Notebook: a nanobody against a YezG-family immunity protein

The surface covered by this binder is a patch made of one face of a helix, a neighboring strand, and the loops beside them. It mixes small and greasy side chains with charged ones and offers exposed backbone. The target is an immunity protein of the YezG family from Oceanospirillales, and the binder is a nanobody, a single antibody domain that makes contact through three loops, CDR1, CDR2 and CDR3. Every structure and every verdict on binding below was computed, and none has been tested at the bench. Numbering runs sequentially along each chain as shown, not by an antibody scheme.

Target sequence: MDKTIDEVYASIGQQIAGAIKDYWSEAWLFVEFFEDAANFKGEYDSDSERKHYEVPDDVFDDFDVLYEITTEGGSNRWNRAKFTLYPDGKFNIDFQWDQALADEIAANS
Starting nanobody: QVQLQESGGGLVQAGGSLRLSCTTSGLIFLINVMSWFRQAPGEEREFVGAINLLLDRTDYADSVKGRFTISRDNAKNTFYLQMNSLKTEDTAVYYCAAERFKPTDDPDDPDYWGQGTQVTVSS

Modelled complex:
């Protein structure tokens, strides 16, 4: 059985929280997808200071699954995502299609 | 799906202690918060305490602080409510509940509930 989207979101949230060894009030994961690669950047706020965390490797696998789930049917492509996590376990996720990024990838392939 | 089952309720004298258990099964990976509630006859269900599994932090209602403690045994998928210095006003049906990871616009209410276990504190 394939993972559900809820299982994927829970895995992402757990890995973000586990990577932060500080007190934090809000955390983010920024994702850029290329054809066969991805960039991940992790940030969080602690006492009004913006800091970075090292994104765990297992997050790559989670976002591969998430991409398959969210684009099933072919019409909902994205190449950027922002996952926002709050300490109470609530989250938001925003997907974006960035045409400039897509054009840059196509020009260099 | 998550299933919750309480146990450990019973009759106890005031000043005594009792430990309730909440055994979890199913897709327990989805759960971010485990909590205890109670309901006395003719009253609304009230919050007793919770453990945030993401932060590993506990929180308690003022009426039970210092007397009740939540703990967990991950090997048994079980959460506990240790109730000390019990009072007659602690008499109620006790429920464990669970809240999954969820988007900010979903309701804050727990997503899963146990069936409840009766605790009766005699004077």
């Amino acid at each position: 059985m394939d993972k559900t989207i809820d299982e994927v979101y829970a895995s992402i949230g757990q890995q973000i929280a586990g990577a932060i060894k500080d007190y934090w009030s809000e955390a983010w994961l920024f994702v850029e997808f290329f054809e066969d690669a991805a960039n991940f950047k992790g940030e969080y706020d602690s006492d009004s200071e913006r800091k970075h965390y090292e994104v765990p490797d297992d997050v790559f696998d989670d976002f591969d699954v998430l991409y398959e789930i969210t684009t099933e049917g072919g019409s909902n492509r994205w190449n950027r995502a922002k996952f926002t996590l709050y300490p109470d376990g609530k989250f938001n996720i925003d997907f974006q299609w960035d045409q400039a990024l897509a054009d840059e990838i196509a020009a260099n392939s | 799906q998550v299933q919750l089952q309480e146990s450990g309720g019973g009759l106890v004298q005031a000043g005594g202690s009792l430990r309730l258990s909440c055994t979890t099964s199913g897709l327990i990976f989805l759960i971010n918060v485990m909590s205890w509630f109670r309901q006395a006859p003719g009253e609304e269900r009230e919050f007793v305490g919770a453990i945030n599994l993401l932060l590993d932090r506990t929180d308690y209602a003022d009426s039970v602080k210092g007397r009740f403690t939540i703990s967990r045994d991950n090997a048994k998928n079980t959460f506990y409510l240790q109730m000390n210095s019990l009072k007659t006003e602690d008499t109620a049906v006790y429920y464990c509940a669970a809240e999954r990871f969820k988007p900010t616009d979903d309701p804050d209410d727990p997503d899963y509930w146990g069936q409840g276990t009766q605790v009766t504190v005699s004077s």

In the starting model, binder F29 and L30 (CDR1) lay on the target helix, around D6, E7, A10, S11 and Q14. Binder L54 and L55 (CDR2) covered A17, W24 and P87. In CDR3, binder F101 sat on A10, G13, Q14 and G89, while K102 and T104 paired backbone to backbone with target F91. Binder D108 formed a salt bridge with target K90. This design was the first incumbent, the running best against which each trial was compared.

Trial 1 was F101M/D108E, two CDR3 mutations. The pair was predicted to render the binder less potent at binding the target, by a plain margin. F101 had filled the space over A10, G13, Q14 and G89, and D108 had paired with K90; the model of the variant was too uncertain to show what replaced either contact. Methionine is greasy but lacks an aromatic ring, which may have mattered, though the two mutations cannot be separated here. The incumbent stayed.

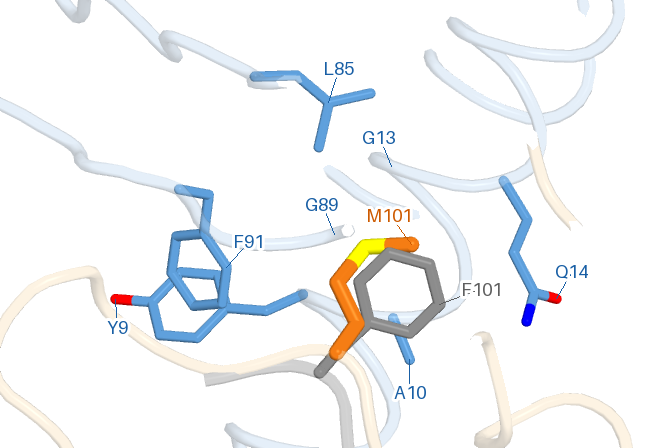
F101M in close-up, with the old side chain gray, the new one orange, and target residues including A10, G13, Q14 and G89 blue. In every panel, a dashed line is a polar contact in that particular model; the description keeps to bonds found in a majority of the models.

Trial 2 was L54P in CDR2. What happened to predicted binding with L54P was that it went down, and by a lot. L54 had rested on target A17, a small greasy residue on the helix. No trustworthy placement came out for P54, so its new contacts are unknown. Proline restricts the backbone, and that may have upset the loop. The incumbent stayed.

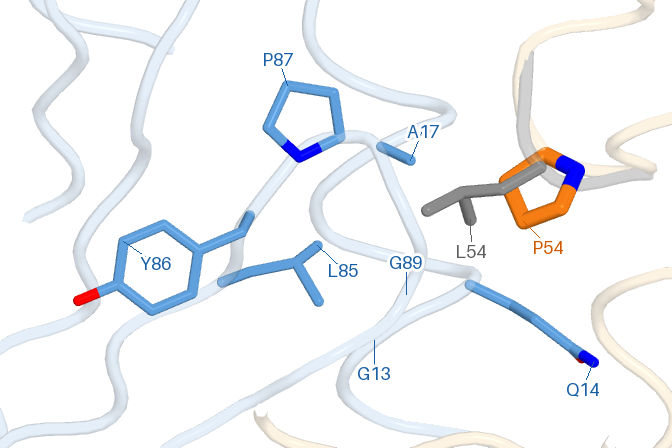
L54P laid onto the earlier design's pose, with target A17, Q14 and P87 among the residues drawn.

Trial 3 was L55F, also in CDR2. Predicted affinity after L55F stood about level with that of the running best. L55 had covered target W24 and P87; F55 kept both and added Y23. Elsewhere binder N32 came to rest on G89, while L54 lost its contact with A17. The larger aromatic ring probably reached further, but the gains and the loss may have offset each other. The incumbent stayed.

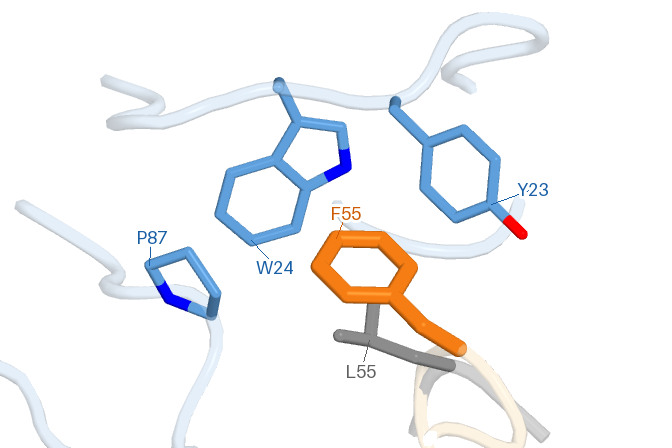
L55F beside target Y23, W24 and P87.

Trial 4 was L30I/L54G, one mutation in CDR1 and one in CDR2. Together they were predicted to make binding much weaker. L30 had lain against target D6 and E7, and L54 against A17; the variant's model settled on no reliable arrangement for either. Glycine has no side chain with which to cover A17, a likely part of the loss, but L30I came along with it and the pair does not divide the blame. The incumbent stayed.

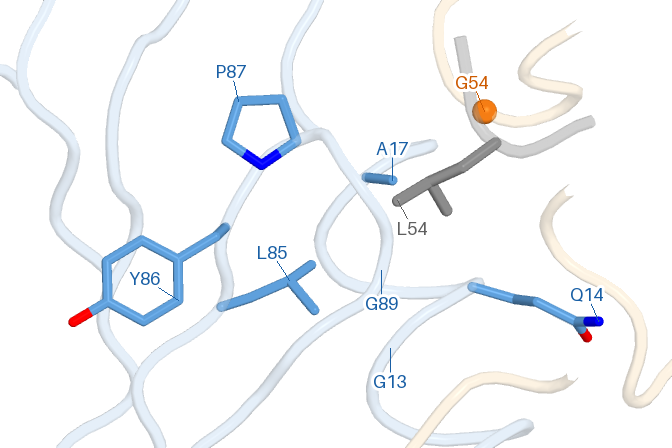
L54G near target A17, Q14 and P87.

Trial 5 was F29V in CDR1. It was predicted to render the binder more potent at binding the target, by a plain margin. F29 had packed against A10, S11 and Q14 while its backbone hydrogen-bonded to Q14. V29 kept only the backbone bond. The contacts do not explain why a smaller side chain that touched less should have come out ahead. F29V was carried forward, making this variant the incumbent.

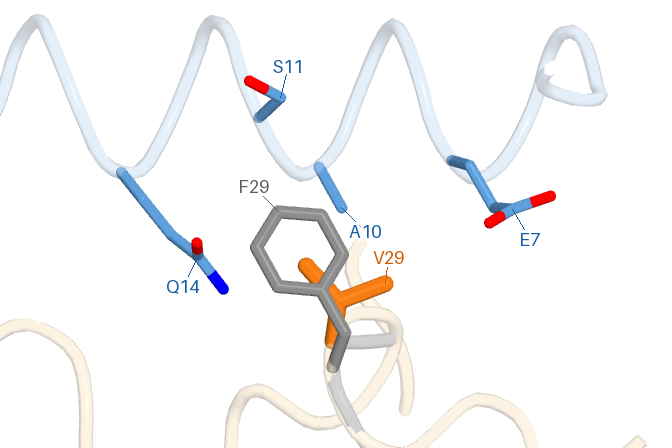
F29V beside target E7, A10, S11 and Q14.

Trial 6 was E99R in CDR3. What happened to predicted binding with E99R was that it went up, again plainly. E99 had only grazed target K90. R99's side chain formed a salt bridge with target D88 and a hydrogen bond to that residue's backbone. Binder F101 also spread onto L85 and F91, while N32 gave up its own hydrogen bond to the D88 backbone. Replacing a negative charge with a positive one beside an acidic residue is a likely reason for the gain. E99R joined F29V in the new incumbent.

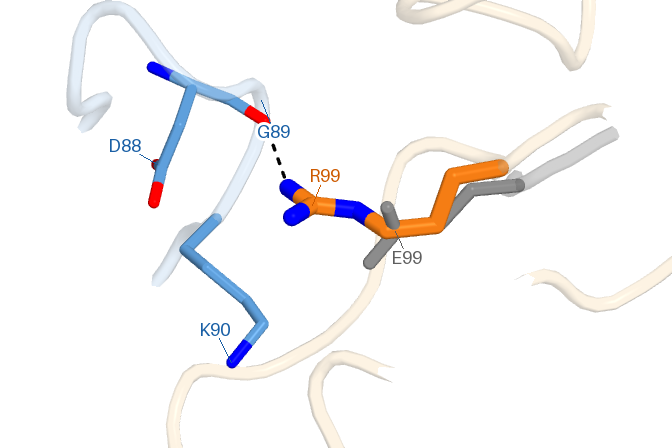
E99R beside target D88, G89 and K90.

Trial 7 was L30S/R99T, in CDR1 and CDR3. Predicted affinity after L30S/R99T stood far below that of the running best. L30 had been covering D6 and E7, and R99 had been holding D88; the variant yielded no dependable interface to compare. Serine is less greasy than leucine, and threonine carries no charge to pair with D88. Either change could have hurt, and the trial does not say which did more. The incumbent stayed.

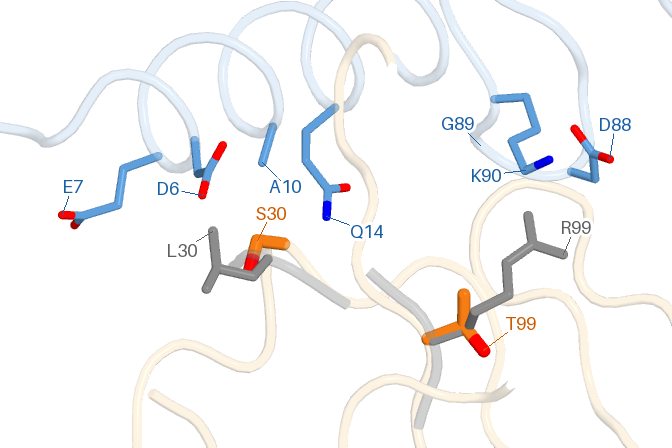
L30S/R99T laid onto the earlier design's pose, with target D6, E7, D88 and K90 among the residues drawn.

Trial 8 was V29D/L30W, neighboring mutations in CDR1. The pair was predicted to make binding much weaker. V29 had contributed its backbone bond to Q14, and L30 its cover over D6 and E7. Neither new side chain could be placed with confidence. D29 brought a negative charge to a region that already holds target D6 and E7, so repulsion is a plausible contributor, but the bulk of W30 arrived at the same time. The incumbent stayed.

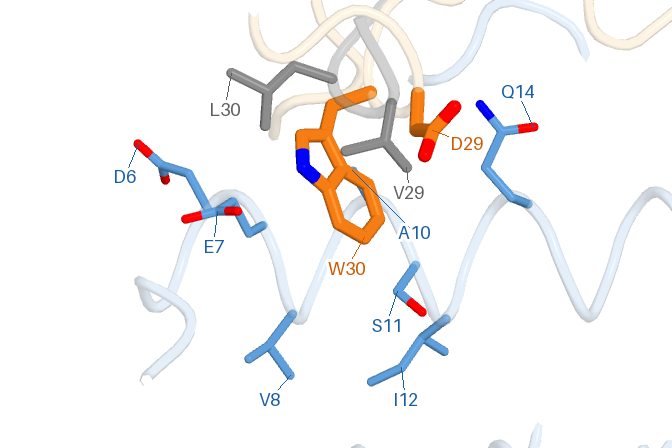
V29D/L30W laid onto the earlier design's pose, with target D6, E7, A10 and Q14 among the residues drawn.

Trial 9 was L30P/F101L, in CDR1 and CDR3. The pair was predicted to render the binder far less potent at binding the target. P30 left D6 and E7 for A10, and L101 kept A10, G13 and F91 but lost Q14, L85 and G89. The whole binder shifted: V29's backbone bond to Q14, T104's hydrogen bond to N92 and L27's contact with E7 all disappeared. L101 is smaller than the phenylalanine and has no ring, which may explain its reduced reach; the shift itself cannot be pinned on either mutation. The incumbent stayed.

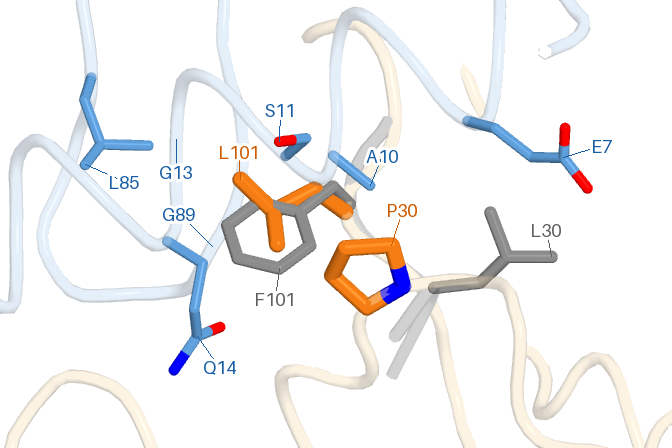
L30P/F101L near target E7, A10, G13, Q14 and G89.

Trial 10 was L30V in CDR1, on its own. What happened to predicted binding with L30V was that it stayed about where it was. V30 still covered target D6 and E7, as L30 had. N32 regained its hydrogen bond to the D88 backbone and L54 touched Q14, while F101 let go of F91. Valine is a little smaller but just as nonpolar, which probably let it stand in. The incumbent stayed, with L30.

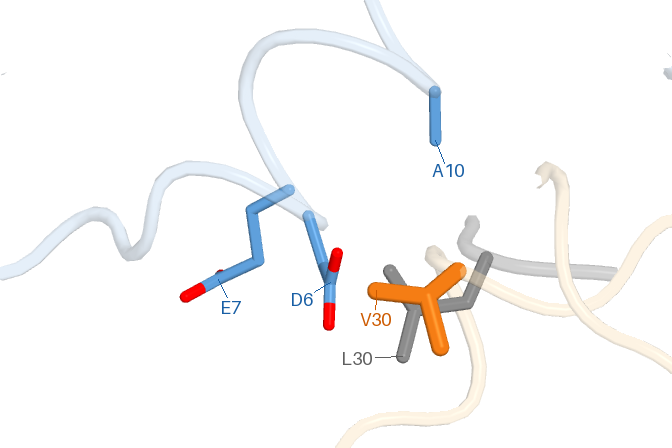
L30V beside target D6, E7 and A10.

Trial 11 was V29F/N32A, both in CDR1. Predicted affinity after V29F/N32A stood far above that of the running best. F29 packed on E7 and A10, where V29 had offered only its backbone bond to Q14, and that bond remained. N32 had rested on G89; A32 made only slight contact with D88 and G89. Around them, V33 reached D88, L54 reached W24 and R99 reached K90, while L30 lost D6. The smaller, nonpolar A32 may have allowed a closer fit, but the pair was never split. Both mutations were carried forward into the new incumbent, alongside R99.

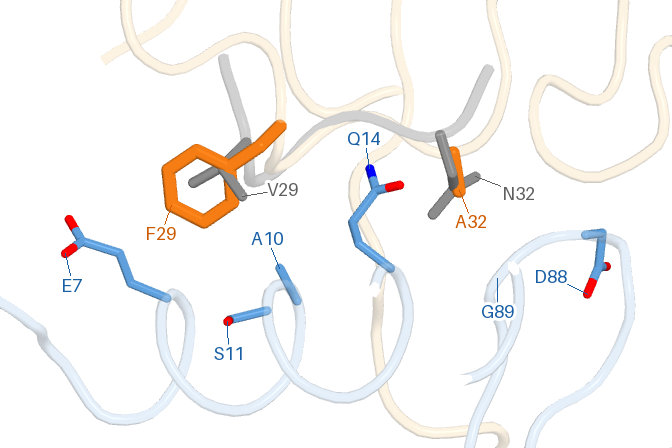
V29F/N32A near target E7, A10, Q14, D88 and G89.

Trial 12 was R57V in CDR2. It was predicted to make binding no different, or nearly so. R57 had packed on target Y23, and V57 scarcely reached it. The shorter side chain accounts for the lost contact, which seems to have carried little weight. The incumbent stayed.

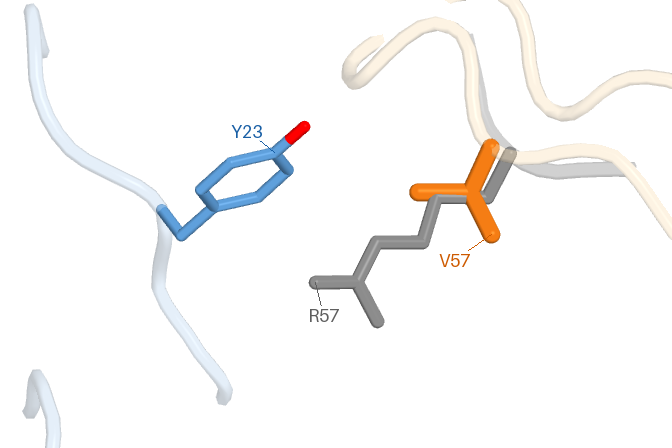
R57V beside target Y23.

Trial 13 was D108E in CDR3, this time alone. It was predicted to render the binder neither more nor less potent, to any clear degree, at binding the target. E108 kept the salt bridge with target K90 and, like D108, sat close to the like-charged D88. The charge was unchanged, which probably explains the even result. The incumbent stayed.

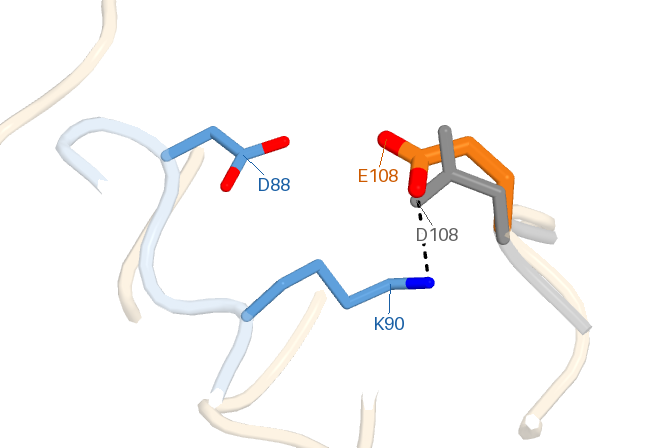
D108E beside target D88 and K90.

Trial 14 was R57S in CDR2. What happened to predicted binding with R57S was that it held roughly steady. S57 had no lasting contact with the target, so Y23 was again given up. Nearby, N52 exchanged its hydrogen bond to the P87 backbone for packing on D88. As with valine, losing the arginine's reach appeared to cost little. The incumbent stayed.

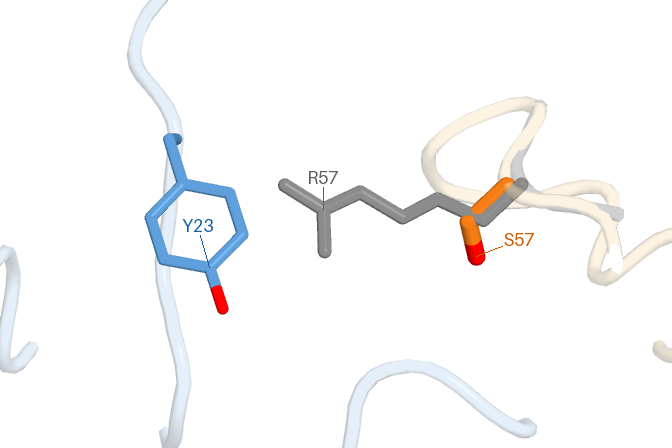
R57S beside target Y23.

Trial 15 was D108N in CDR3. Predicted affinity after D108N stood about level with that of the running best. N108 lost the salt bridge with K90 and kept only faint contact with K90 and D88. Removing the charge also removed the repulsion from D88, so the two effects may have canceled. The incumbent stayed.

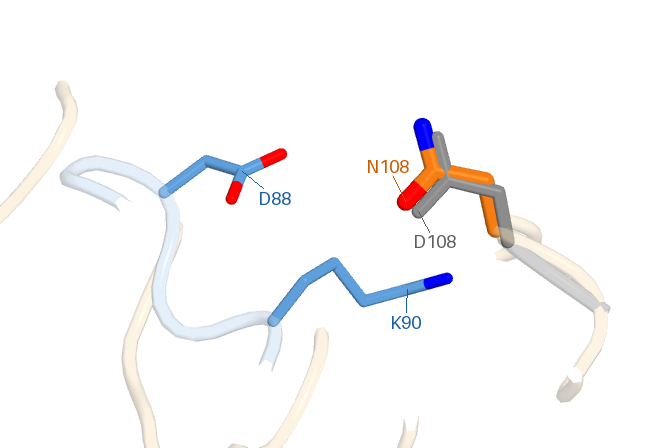
D108N beside target D88 and K90.

Trial 16 was L54I in CDR2. It was predicted to make binding neither noticeably stronger nor weaker. I54 covered A17, W24 and P87, just as L54 had. The two side chains are equal in size and equally greasy, a likely reason for the tie. The incumbent stayed.

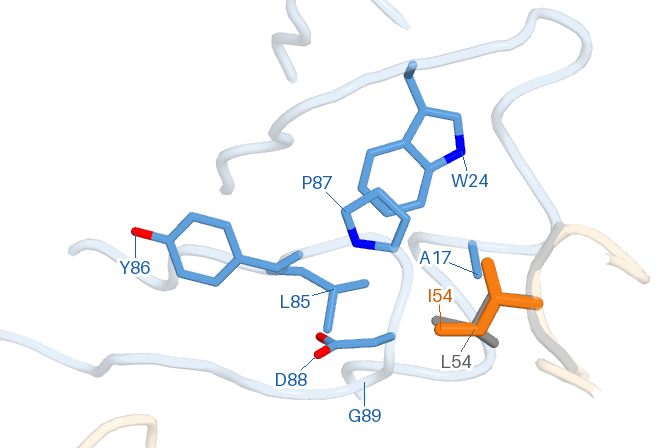
L54I near target A17, W24, P87 and D88.

Trial 17 was I31Y/R99E, in CDR1 and CDR3. The pair was predicted to render the binder far less potent at binding the target. R99 had held D88 by salt bridge and hydrogen bond and had packed on K90; E99 merely brushed K90. Position 31 grazed Q14 before and after, and F29 gained contact with Q14. Losing the positive charge beside D88 is the likelier cause, though I31Y cannot be cleared. The incumbent stayed.

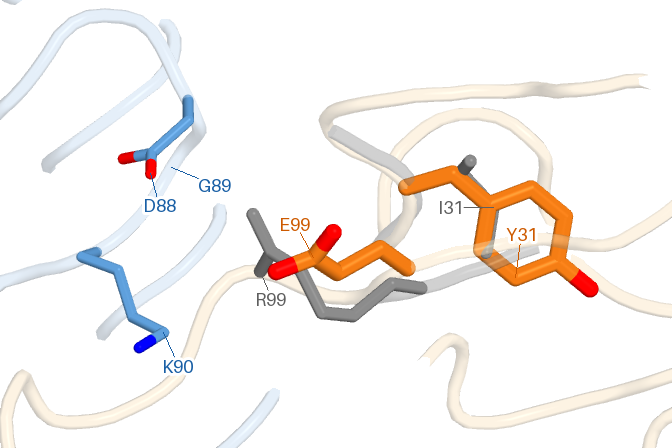
I31Y/R99E near target D88, G89 and K90.

The overall best was therefore the variant from trial 11, predicted to bind far more strongly than the starting design. It differs from the start by N32A and E99R, since position 29 went to valine and then back to phenylalanine.

Final nanobody: QVQLQESGGGLVQAGGSLRLSCTTSGLIFLIAVMSWFRQAPGEEREFVGAINLLLDRTDYADSVKGRFTISRDNAKNTFYLQMNSLKTEDTAVYYCAARRFKPTDDPDDPDYWGQGTQVTVSS

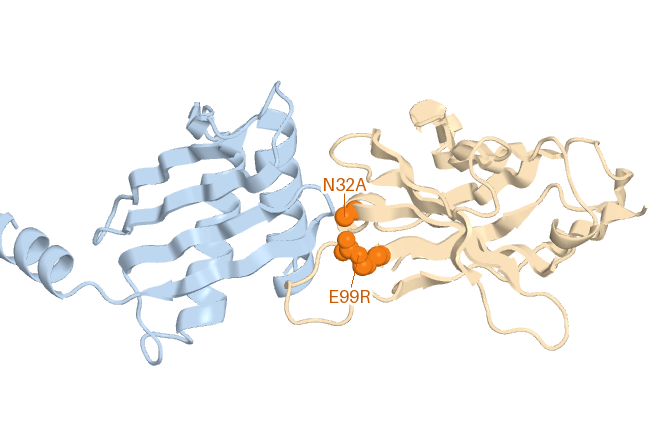
The whole final complex, with the target pale blue, the binder pale orange, and the side chains that differ from the start as orange spheres.

For this target, the predictions favor a greasy CDR1 against the helix. Position 30 did well with leucine or valine over E7; serine, tryptophan and proline appeared only in pairs that fell far back. At position 29, valine beat phenylalanine early, yet phenylalanine returned with N32A in the largest gain, so the better choice depends on its surroundings or remains unsettled. In CDR2, position 54 wants a branched, nonpolar side chain over A17, W24 and P87: leucine and isoleucine tied, proline alone was costly, and glycine fell in a pair. Position 55 accepted leucine or phenylalanine, and position 57 tolerated the loss of its contact with Y23.

In CDR3, position 99 favors arginine, whose positive charge suits D88; threonine and glutamate there both came with large predicted losses, each alongside another mutation. Phenylalanine is the safest choice at 101, because methionine and leucine both appeared in losing pairs. K102 and T104 are best left to keep their backbone pairing with F91, though neither was tested. Position 108 is forgiving, with aspartate, glutamate and asparagine about equal in the later design. What to avoid, on these predictions, is proline at 54, negative charge facing D88 at position 99, and polar replacements for the greasy residues on the helix.